# Fitting a helical minibinder to an Acinetobacter PH domain-containing protein

How can a small helical protein cover oily side chains while accommodating the charges beside them? That is the problem posed by this site on a PH domain-containing protein from Acinetobacter, where hydrophobic, polar and charged residues lie close together. The binder has 85 residues and approaches with three helices.

Target sequence: MFIQKGKIRFSQKEVWNLDTHLAKIIFIGLVQFKQSKRHGTPSAFLTESTIEHPFGTATEETRQAWEETLDQMIYAFSPQQEYDEIEPSIYDLKIIEDVERQSNSDDSIPIKMLTIPKAGITERDIETYKQRKQQWEQADILKREQGRILFAKYFHCLWD

Starting binder: MSAAERRLKKRRLRRLVREKFSDVGIPLDDIIIAAVVEFLLEGDDGVELAVVAIYAASGADDDDEYDEFEDHLEEVLDEFRREDR

Predicted complex (target, then binder):
């Protein structure tokens, strides 16, 4: 996103992937908003009215519930990760020289990357890993959907 | 760049970012580190986003701190480029 000659402009690449680029702005804004700690606790998180507290009160529990809601929003707009980046992989990444290019190439040493199972990994282990990966991916989709719903629900509370 | 190569670069960058900011007293959460690494791999505009993300997460409100974070990230990128030779 650029501000140029009084206009907000997105490159053609940014428009093709608008959700990704807007998510970056939302993510940074929410991180800064949460860290500022000047924001109040929304009324939906306050305790009920009493004689002693006609407008409800902010308690540590209600304040923490709001902070957790902000964390869920932040997660939803954070960059997508892969399962292999979060859980221990059953694969090794190997960088080897591509010896089949031994002709008089003047370029840097040609390299080749291989993803191979670690020693002792069985086909059943591979199938279990794939099933866990798929389960994690489905759970991540739901978690991000929940955070987006919370963002929309509490959008009007994002001021301090 | 291949998917395997990108994963290797991400792992190296995550380590370098975490170590650098922990060493200077600004430990970053995993979600922030993951975002910073993604931003750094997106090119020139991504470096600025990475600095802004660290600045937002740290709670800093001083322009001098922003410049310090930018310098720290440039040191990380210099180290990363040396390993990538």
């Amino acid at each position: 996103m650029f501000i140029q000659k009084g206009k907000i402009r997105f490159s053609q690449k940014e428009v093709w992937n608008l959700d990704t680029h807007l998510a970056k702005i939302i993510f940074i804004g929410l991180v800064q908003f949460k860290q500022s700690k000047r924001h109040g606790t929304p009324s939906a998180f306050l305790t009920e009215s009493t004689i002693e507290h006609p407008f409800g009160t902010a308690t540590e529990e209600t304040r923490q519930a709001w902070e957790e809601t902000l964390d869920q929003m932040i997660y939803a707009f954070s960059p997508q990760q892969e399962y292999d980046e979060i859980e221990p992989s059953i694969y090794d990444l190997k960088i080897i020289e591509d010896v089949e290019r031994q002709s008089n190439s003047d370029d840097s040493i040609p390299i080749k990357m291989l993803t191979i199972p670690k020693a002792g990994i069985t086909e059943r282990d591979i199938e279990t890993y794939k099933q866990r990966k798929q389960q994690w991916e489905q759970a991540d989709i739901l978690k991000r959907e929940q955070g987006r719903i919370l963002f929309a629900k509490y959008f009007h509370c994002l001021w301090d | 760049m291949s998917a395997a190569e990108r994963r290797l670069k991400k792992r190296r960058l995550r380590r370098l970012v975490r170590e650098k900011f922990s060493d200077v007293g600004i430990p970053l959460d995993d979600i922030i580190i993951a975002a910073v690494v993604e931003f750094l791999l997106e090119g020139d505009d991504g470096v600025e986003l990475a600095v802004v993300a660290i600045y937002a997460a740290s709670g800093a409100d001083d322009d001098d701190e922003y410049d310090e974070f930018e310098d720290h990230l440039e040191e990380v990128l210099d180290e990363f480029r040396r390993e990538d030779r």

All structures and outcomes here are computed, and only experiments could confirm them. Each mutant is built on, and compared with, the current lead, which is initially the starting binder. Mutations always refer to the binder.

## Charged edges and helical surfaces

Does R12L/E42W make the binder bind the target better? Result: No, it is predicted to bind worse. Glu42, on binder helix 2, forms a salt bridge with target Lys24. Tryptophan replaces this with packing against target Thr20, His21 and Lys24, and an unfavorable approach between binder Glu38 and target Glu85 disappears. Position 12, on helix 1, makes no lasting contact either way. Perhaps the added surface cannot repay the lost negative charge.

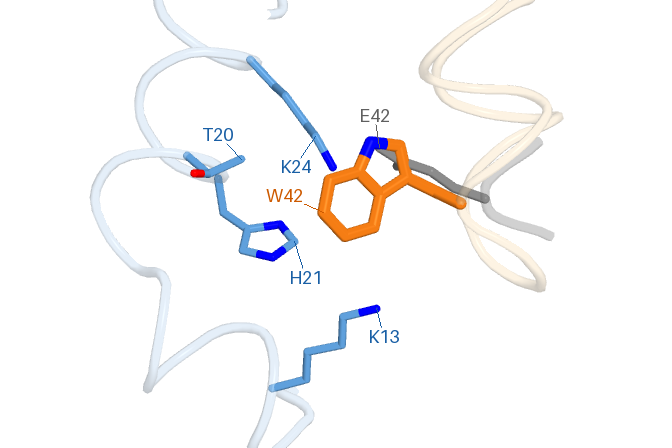
E42W beside target Lys13, Thr20, His21 and Lys24, with the old side chain gray, the new one orange and target residues blue. These views use one predicted model apiece and draw its polar contacts as dashes; some don't hold up in repeat predictions, and the text doesn't count them.

Is the binder with L8H/E42K weaker or stronger? Result: Weaker, by prediction. On helix 1, Leu8 grazes target Leu93 and Met113, whereas histidine rests against Leu93. Binder Arg14 also gains a hydrogen bond to the backbone of target Glu85. Lys42, however, loses the salt bridge, again suggesting that target Lys24 prefers an acidic neighbor.

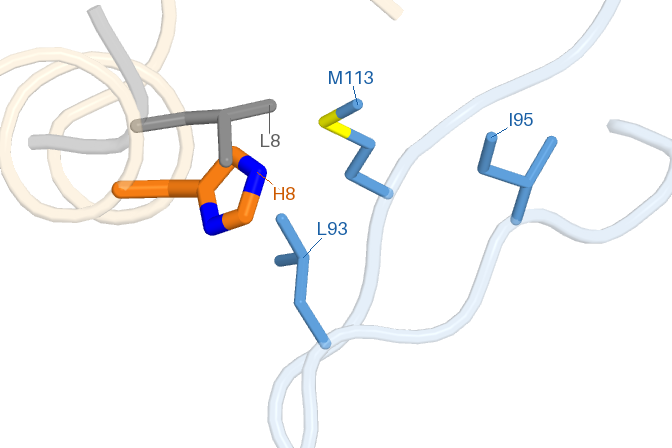
L8H near target Leu93, Ile95 and Met113.

Does R14H/A56Y make the binder less effective? Result: Yes, less effective in the model. On helix 1, histidine gives up the faint contact of Arg14 with target Glu85. On helix 3, Ala56 lies against target Gln32, and tyrosine reaches Ile28 as well. Meanwhile binder Ile31 loses target Phe27, so the bulky ring may be shifting the fit.

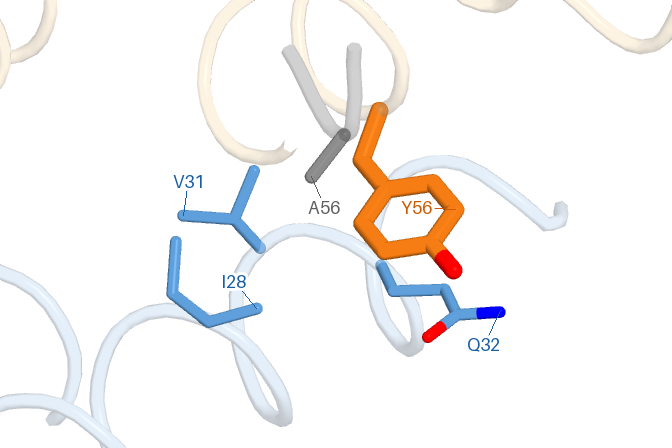
A56Y near target Ile28, Val31 and Gln32.

Is A4F/R12I affinity-enhancing, affinity-reducing or affinity-neutral? Result: Predicted to be about neutral. Phe4, on helix 1, meets target Leu93 just as alanine does, while binder Glu5 loses its contact with target Met113. Position 12 stays clear of the target. The larger hydrophobic side chains find no new partner.

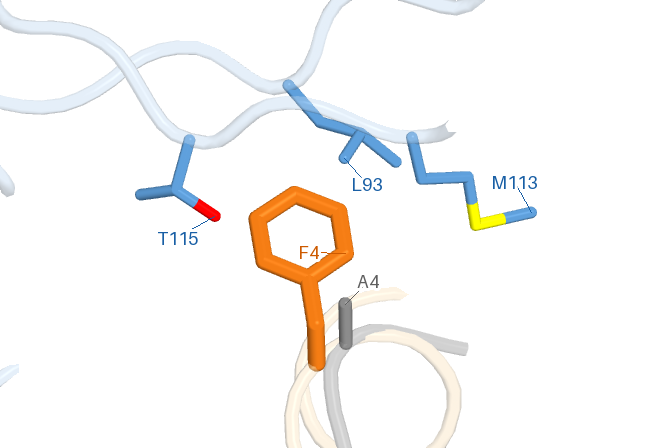
A4F near target Leu93, Met113 and Thr115.

What does I32V/L49M/A56R do to binding? Result: It impairs predicted binding. Shortening Ile32 on helix 2 removes its contact with target Val31. On helix 3, Met49 settles against target Lys24 and Ile28, which leucine only brushes. Arg56 adds packing on Ile28 and a hydrogen bond to target Gln32. Despite these gains, a large residue at 56 again accompanies a setback, though its share is uncertain.

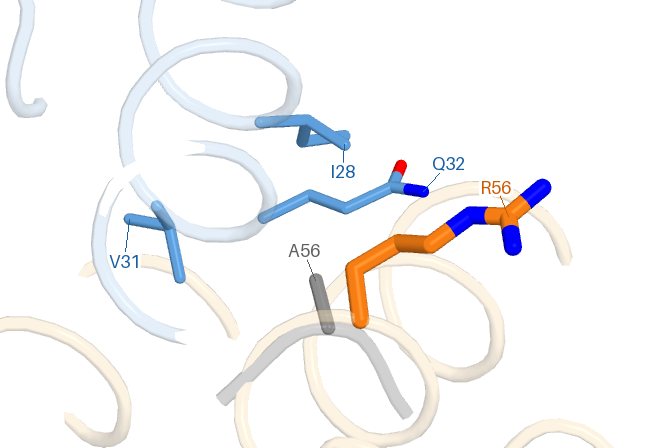
A56R near target Ile28, Val31 and Gln32.

## Around the target's Ser78–Gln81 loop

Does F39Y/S58D improve binding? Result: No, predicted binding stays about the same. Phe39, on helix 2, lies against target Lys24 and Pro79, and tyrosine keeps only Lys24. The like-charge pairing of binder Glu38 and target Glu85 also disappears. Position 58, on helix 3, skims target Gln35 as either residue. Another aromatic ring seems acceptable at 39.

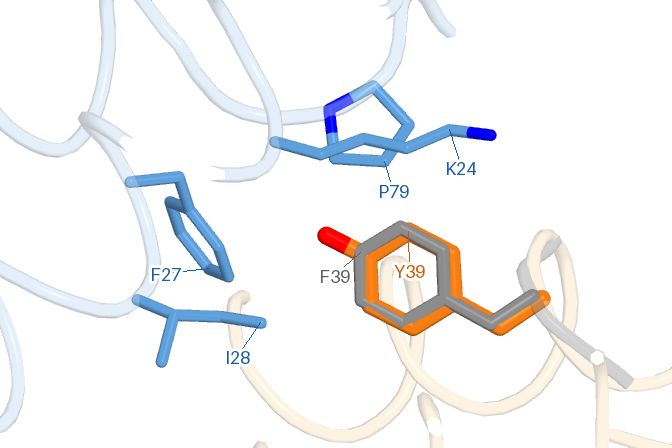
F39Y near target Lys24, Phe27, Ile28 and Pro79.

Weaker or stronger: the binder with R14K/I31L/A34N? Result: Predicted stronger, and this mutant becomes the current lead. Lys14 forms a salt bridge with target Glu85, which arginine hardly reaches. On helix 2, Leu31 keeps target Tyr75 and Ser78 but releases Phe27 and Ile74. Asn34 retains alanine's packing on target Gln81 and adds hydrogen bonds to the backbone of Pro79 and Gln80. An amide suits a loop's exposed backbone groups, so the new polar contacts plausibly help, although no single mutation can be credited.

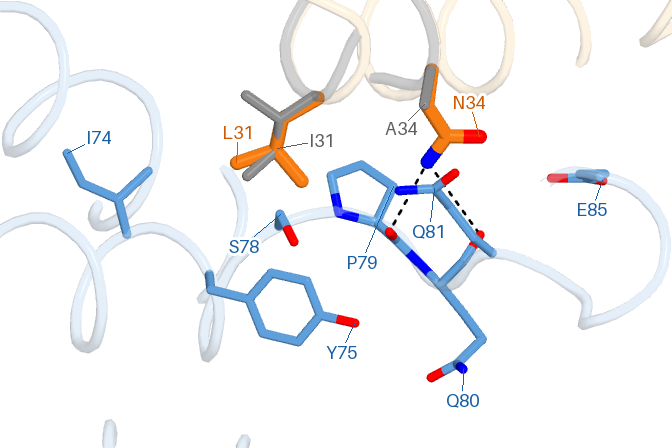
I31L and A34N near target Ile74, Tyr75, Ser78, Pro79, Gln80, Gln81 and Glu85.

Does A4F/A35I render the binder less effective? Result: Yes, far less effective by prediction, and no reliable bound arrangement emerges. In the current lead, Ala4 only brushes target Leu93 and Met113, while Ala35, on helix 2, nestles against target Phe27 and Pro79. Since A4F was tolerated in an earlier background, suspicion falls on Ile35, whose branched side chain may not fit.

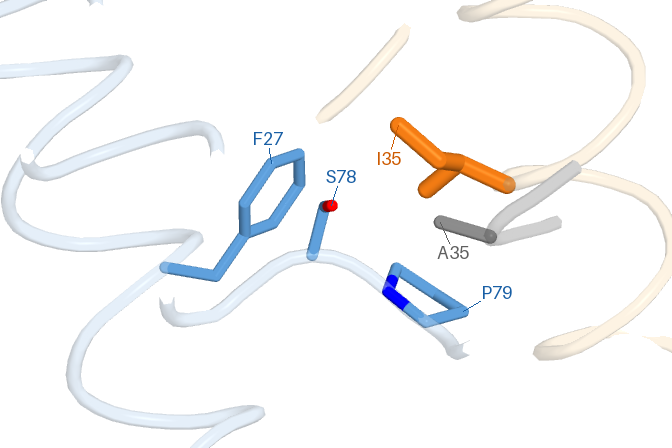
A35I near target Phe27, Ser78 and Pro79.

Does R7E/E38I enhance affinity, reduce it or leave it unchanged? Result: It reduces predicted affinity. Arg7, on helix 1, forms a salt bridge with target Asp84 in the current lead. Glutamate loses it and brings a negative charge near target Glu85. On helix 2, Ile38 touches target Pro79 as glutamate does. Charge reversal beside an acidic patch is the likelier cost.

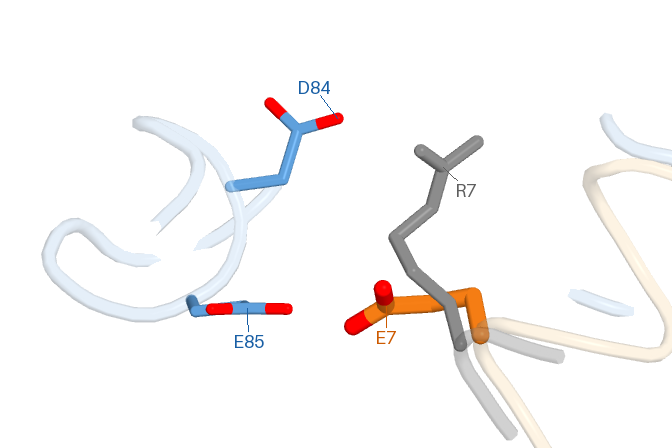
R7E near target Asp84 and Glu85.

How does V17I/F39L/L49A affect binding? Result: It greatly impairs computed binding. Position 17, on helix 1, has no regular target partner before or after. Leu39 keeps target Lys24 but loses Pro79, and Ala49 retains only a faint touch on target Ile28. Tyr39 also lost Pro79 without apparent harm, so the missing aromatic ring, or reduced bulk at both 39 and 49, may matter more.

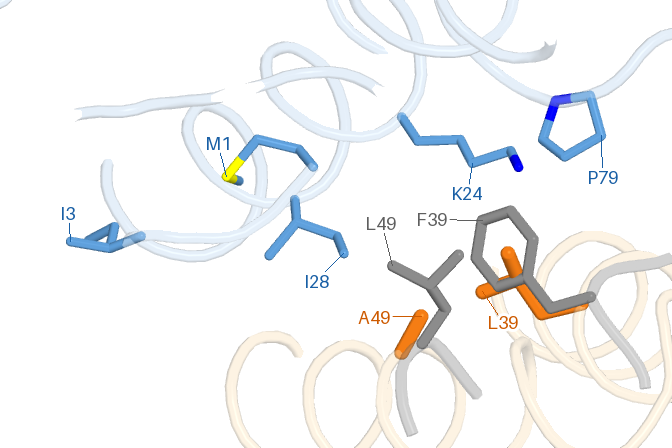
F39L and L49A near target Met1, Ile3, Lys24, Ile28 and Pro79.

## The helical face around target Phe27, Ile28 and Val31

Does I32L/A35I/A56D make the binder bind better? Result: No, it is predicted to bind far worse, with no dependable placement on the target. The original residues contact target Val31 (from Ile32), Phe27 and Pro79 (from Ala35), and Gln32 (from Ala56). Crowding at 35 could again be responsible, but either accompanying mutation might contribute.

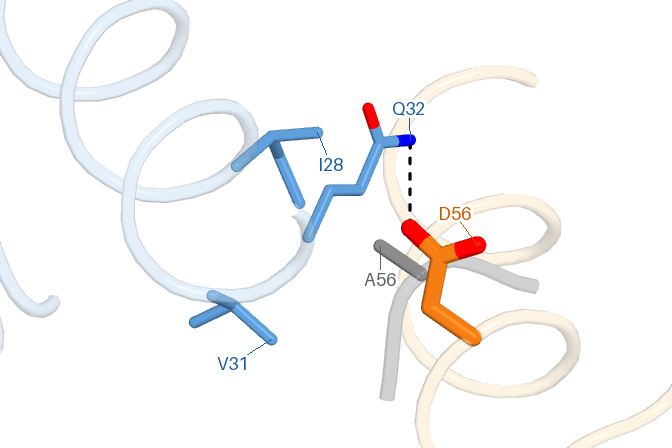
A56D near target Ile28, Val31 and Gln32.

Is the binder with L8Y/A53L weaker or stronger? Result: Stronger in the model, so both mutations enter the current lead. Tyr8 packs against target Leu93, as leucine does in the preceding lead. On helix 3, Ala53 scarcely reaches target Ile28, whereas leucine spans Phe27, Ile28 and Val31. That is a natural hydrophobic match, but the gain belongs to the pair, and the more visible change need not be its cause.

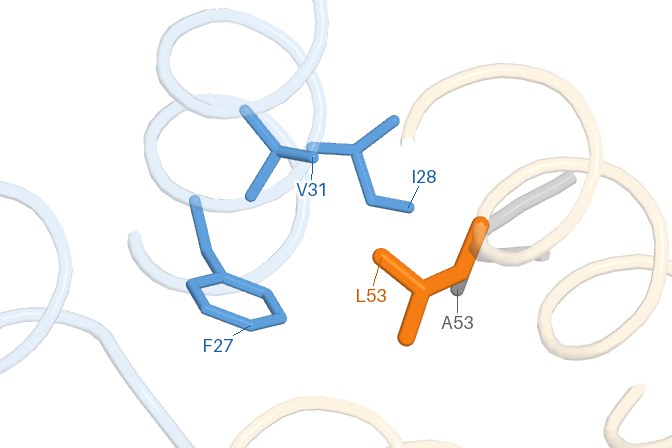
A53L near target Phe27, Ile28 and Val31.

Does D23A/V52D make the binder less effective? Result: No, it is predicted to be more effective and becomes the current lead. Position 23, on helix 1, makes no sustained target contact as either residue. Position 52, on helix 3, only grazes target Ile28 as valine or aspartate. The contacts do not explain this improvement.

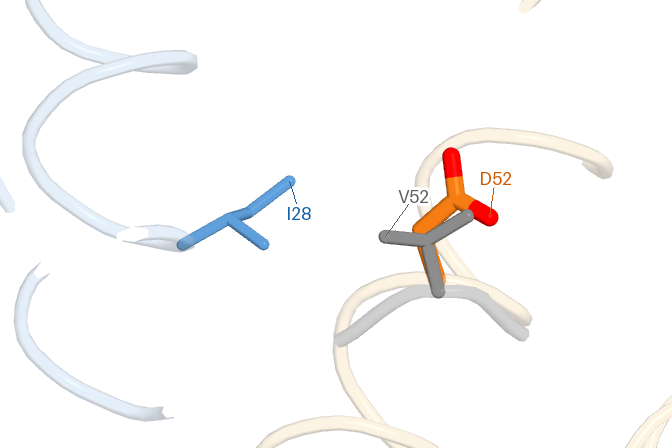
V52D near target Ile28.

Is E42D/L53G affinity-enhancing, affinity-reducing or affinity-neutral? Result: Roughly neutral, by prediction, so the current lead stays. Asp42 preserves the salt bridge with target Lys24. Gly53 gives up leucine's hydrophobic packing and just skims target Ile28, but binder Asp52 now rests on Ile28 and Ala56 on target Val31. Neighbors may be compensating, and a large side chain at 53 appears dispensable.

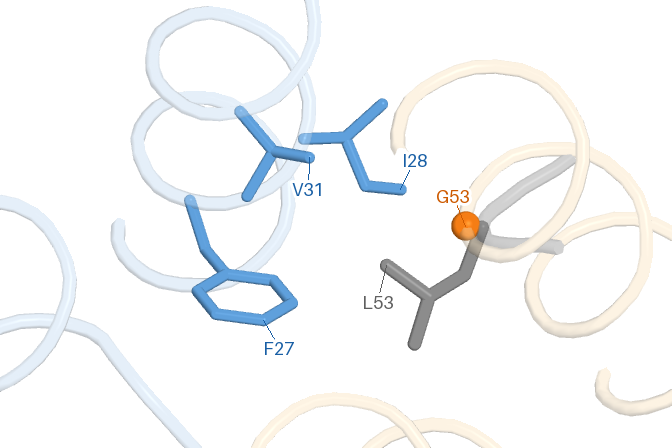
L53G near target Phe27, Ile28 and Val31.

What does I32V/F39W/L53M do to binding? Result: It has little predicted effect. Val32 loses target Val31 and only brushes Phe27. Trp39 adds target Ile28 to phenylalanine's contacts, while Met53 covers the same patch as leucine. Elsewhere, binder Leu49 gains target Ile28 and binder Leu31 loses target Ser78. These hydrophobic exchanges seem to balance out.

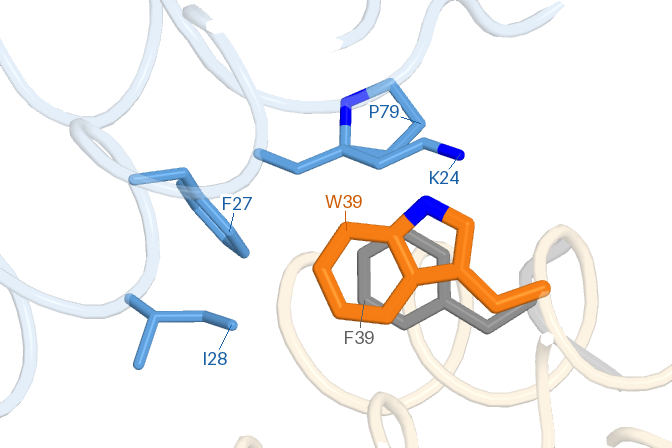
F39W near target Lys24, Phe27, Ile28 and Pro79.

Does I32L/A56L improve binding? Result: No, predicted binding is far worse. Leu32 loses target Val31, while Leu56 meets target Gln32 as alanine does. Binder Arg7 gains a salt bridge with target Asp84, and binder Lys10 and Lys14 gain hydrogen bonds to the target's Gln80 backbone and Gln81, respectively. Val32 lost the same contact in a neutral mutant, so leucine's shape at 32 or extra bulk at 56 is a better suspect.

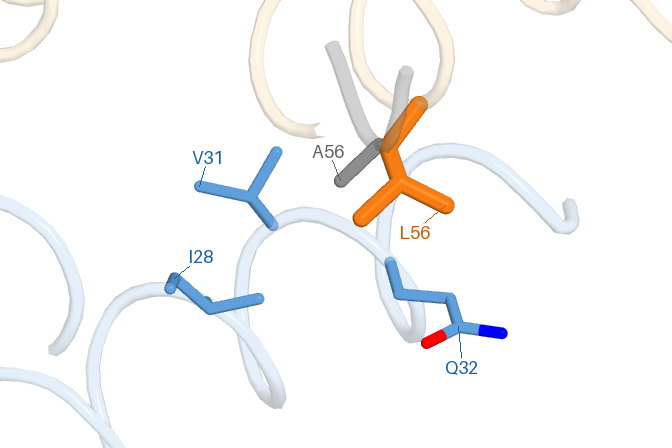
A56L near target Ile28, Val31 and Gln32.

## Between target Lys24 and Pro79

Weaker or stronger: the binder with A35L/F39L? Result: Much weaker by prediction, and the model cannot settle on a trustworthy complex. In the current lead, Ala35 and Phe39 both touch target Pro79, with Phe27 and Lys24 as their other respective partners. Enlarging 35 and removing the ring at 39 each echo earlier large losses, and their effects cannot be separated here.

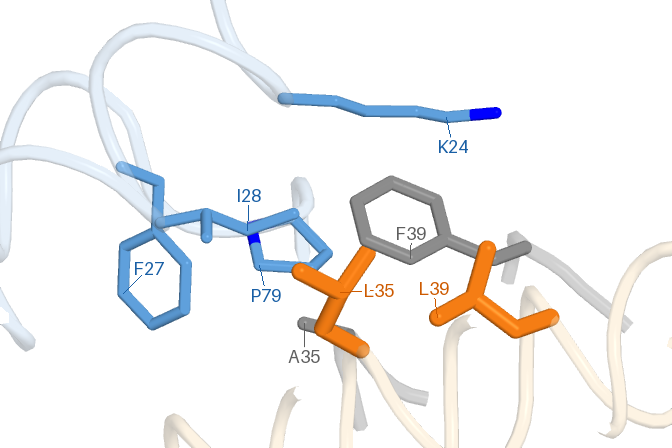
A35L and F39L near target Lys24, Phe27, Ile28 and Pro79.

Does V37A/F39W/E42D render the binder less effective? Result: No, it is predicted to be about equally effective. Position 37, on helix 2, has no consistent target contact either way. Trp39 extends the ring's packing to target Phe27 and Ile28, and binder Leu31 also gains Phe27. Asp42 keeps its charge but now only grazes target Lys24. Broader packing may offset the lost salt bridge.

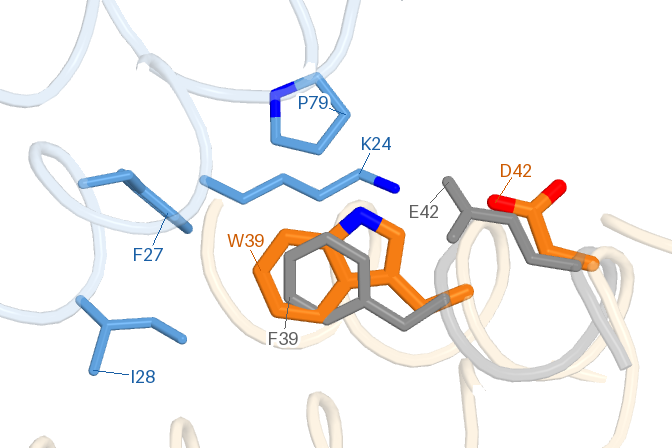
F39W and E42D near target Lys24, Phe27, Ile28 and Pro79.

## The whole interface

The best design overall carries L8Y/R14K/D23A/I31L/A34N/V52D/A53L. It is predicted to bind far better than the starting binder, and its interface is modelled with confidence.

Final binder: MSAAERRYKKRRLKRLVREKFSAVGIPLDDLIINAVVEFLLEGDDGVELAVDLIYAASGADDDDEYDEFEDHLEEVLDEFRREDR

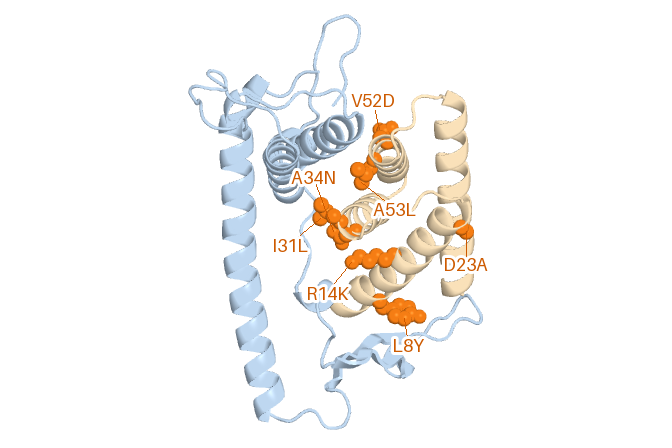
The final complex, with the target pale blue, the binder pale orange and side chains that differ from the start as orange spheres.

What does this target want? The predictions favor a closely fitted helix 2, with alanine at binder position 35 against target Phe27 and Pro79, and an aromatic ring at 39 beside target Lys24. An acidic residue suits 42, also beside Lys24. Leu31 lies on target Tyr75 and Ser78, Ile32 on Val31, and Asn34 on Gln81. Valine is tolerated at 32 in one combination.

On helix 1, the predictions favor positive charge facing target Asp84 and Glu85, with binder Tyr8 covering target Leu93 and Met113. Binder Lys10 bridges to Glu85 in the final model, but the earlier Lys14 salt bridge and Asn34 hydrogen bonds do not persist there. On helix 3, Leu53 covers target Phe27, Ile28 and Val31, though alternatives are tolerated, and small Ala56 suits target Gln32.

The predictions argue against enlarging binder positions 35 or 56, placing leucine at 32 or 39, reversing the charge at 7, or removing the acid at 42. Each warning comes from combined mutations, so it rests on inference rather than an isolated test.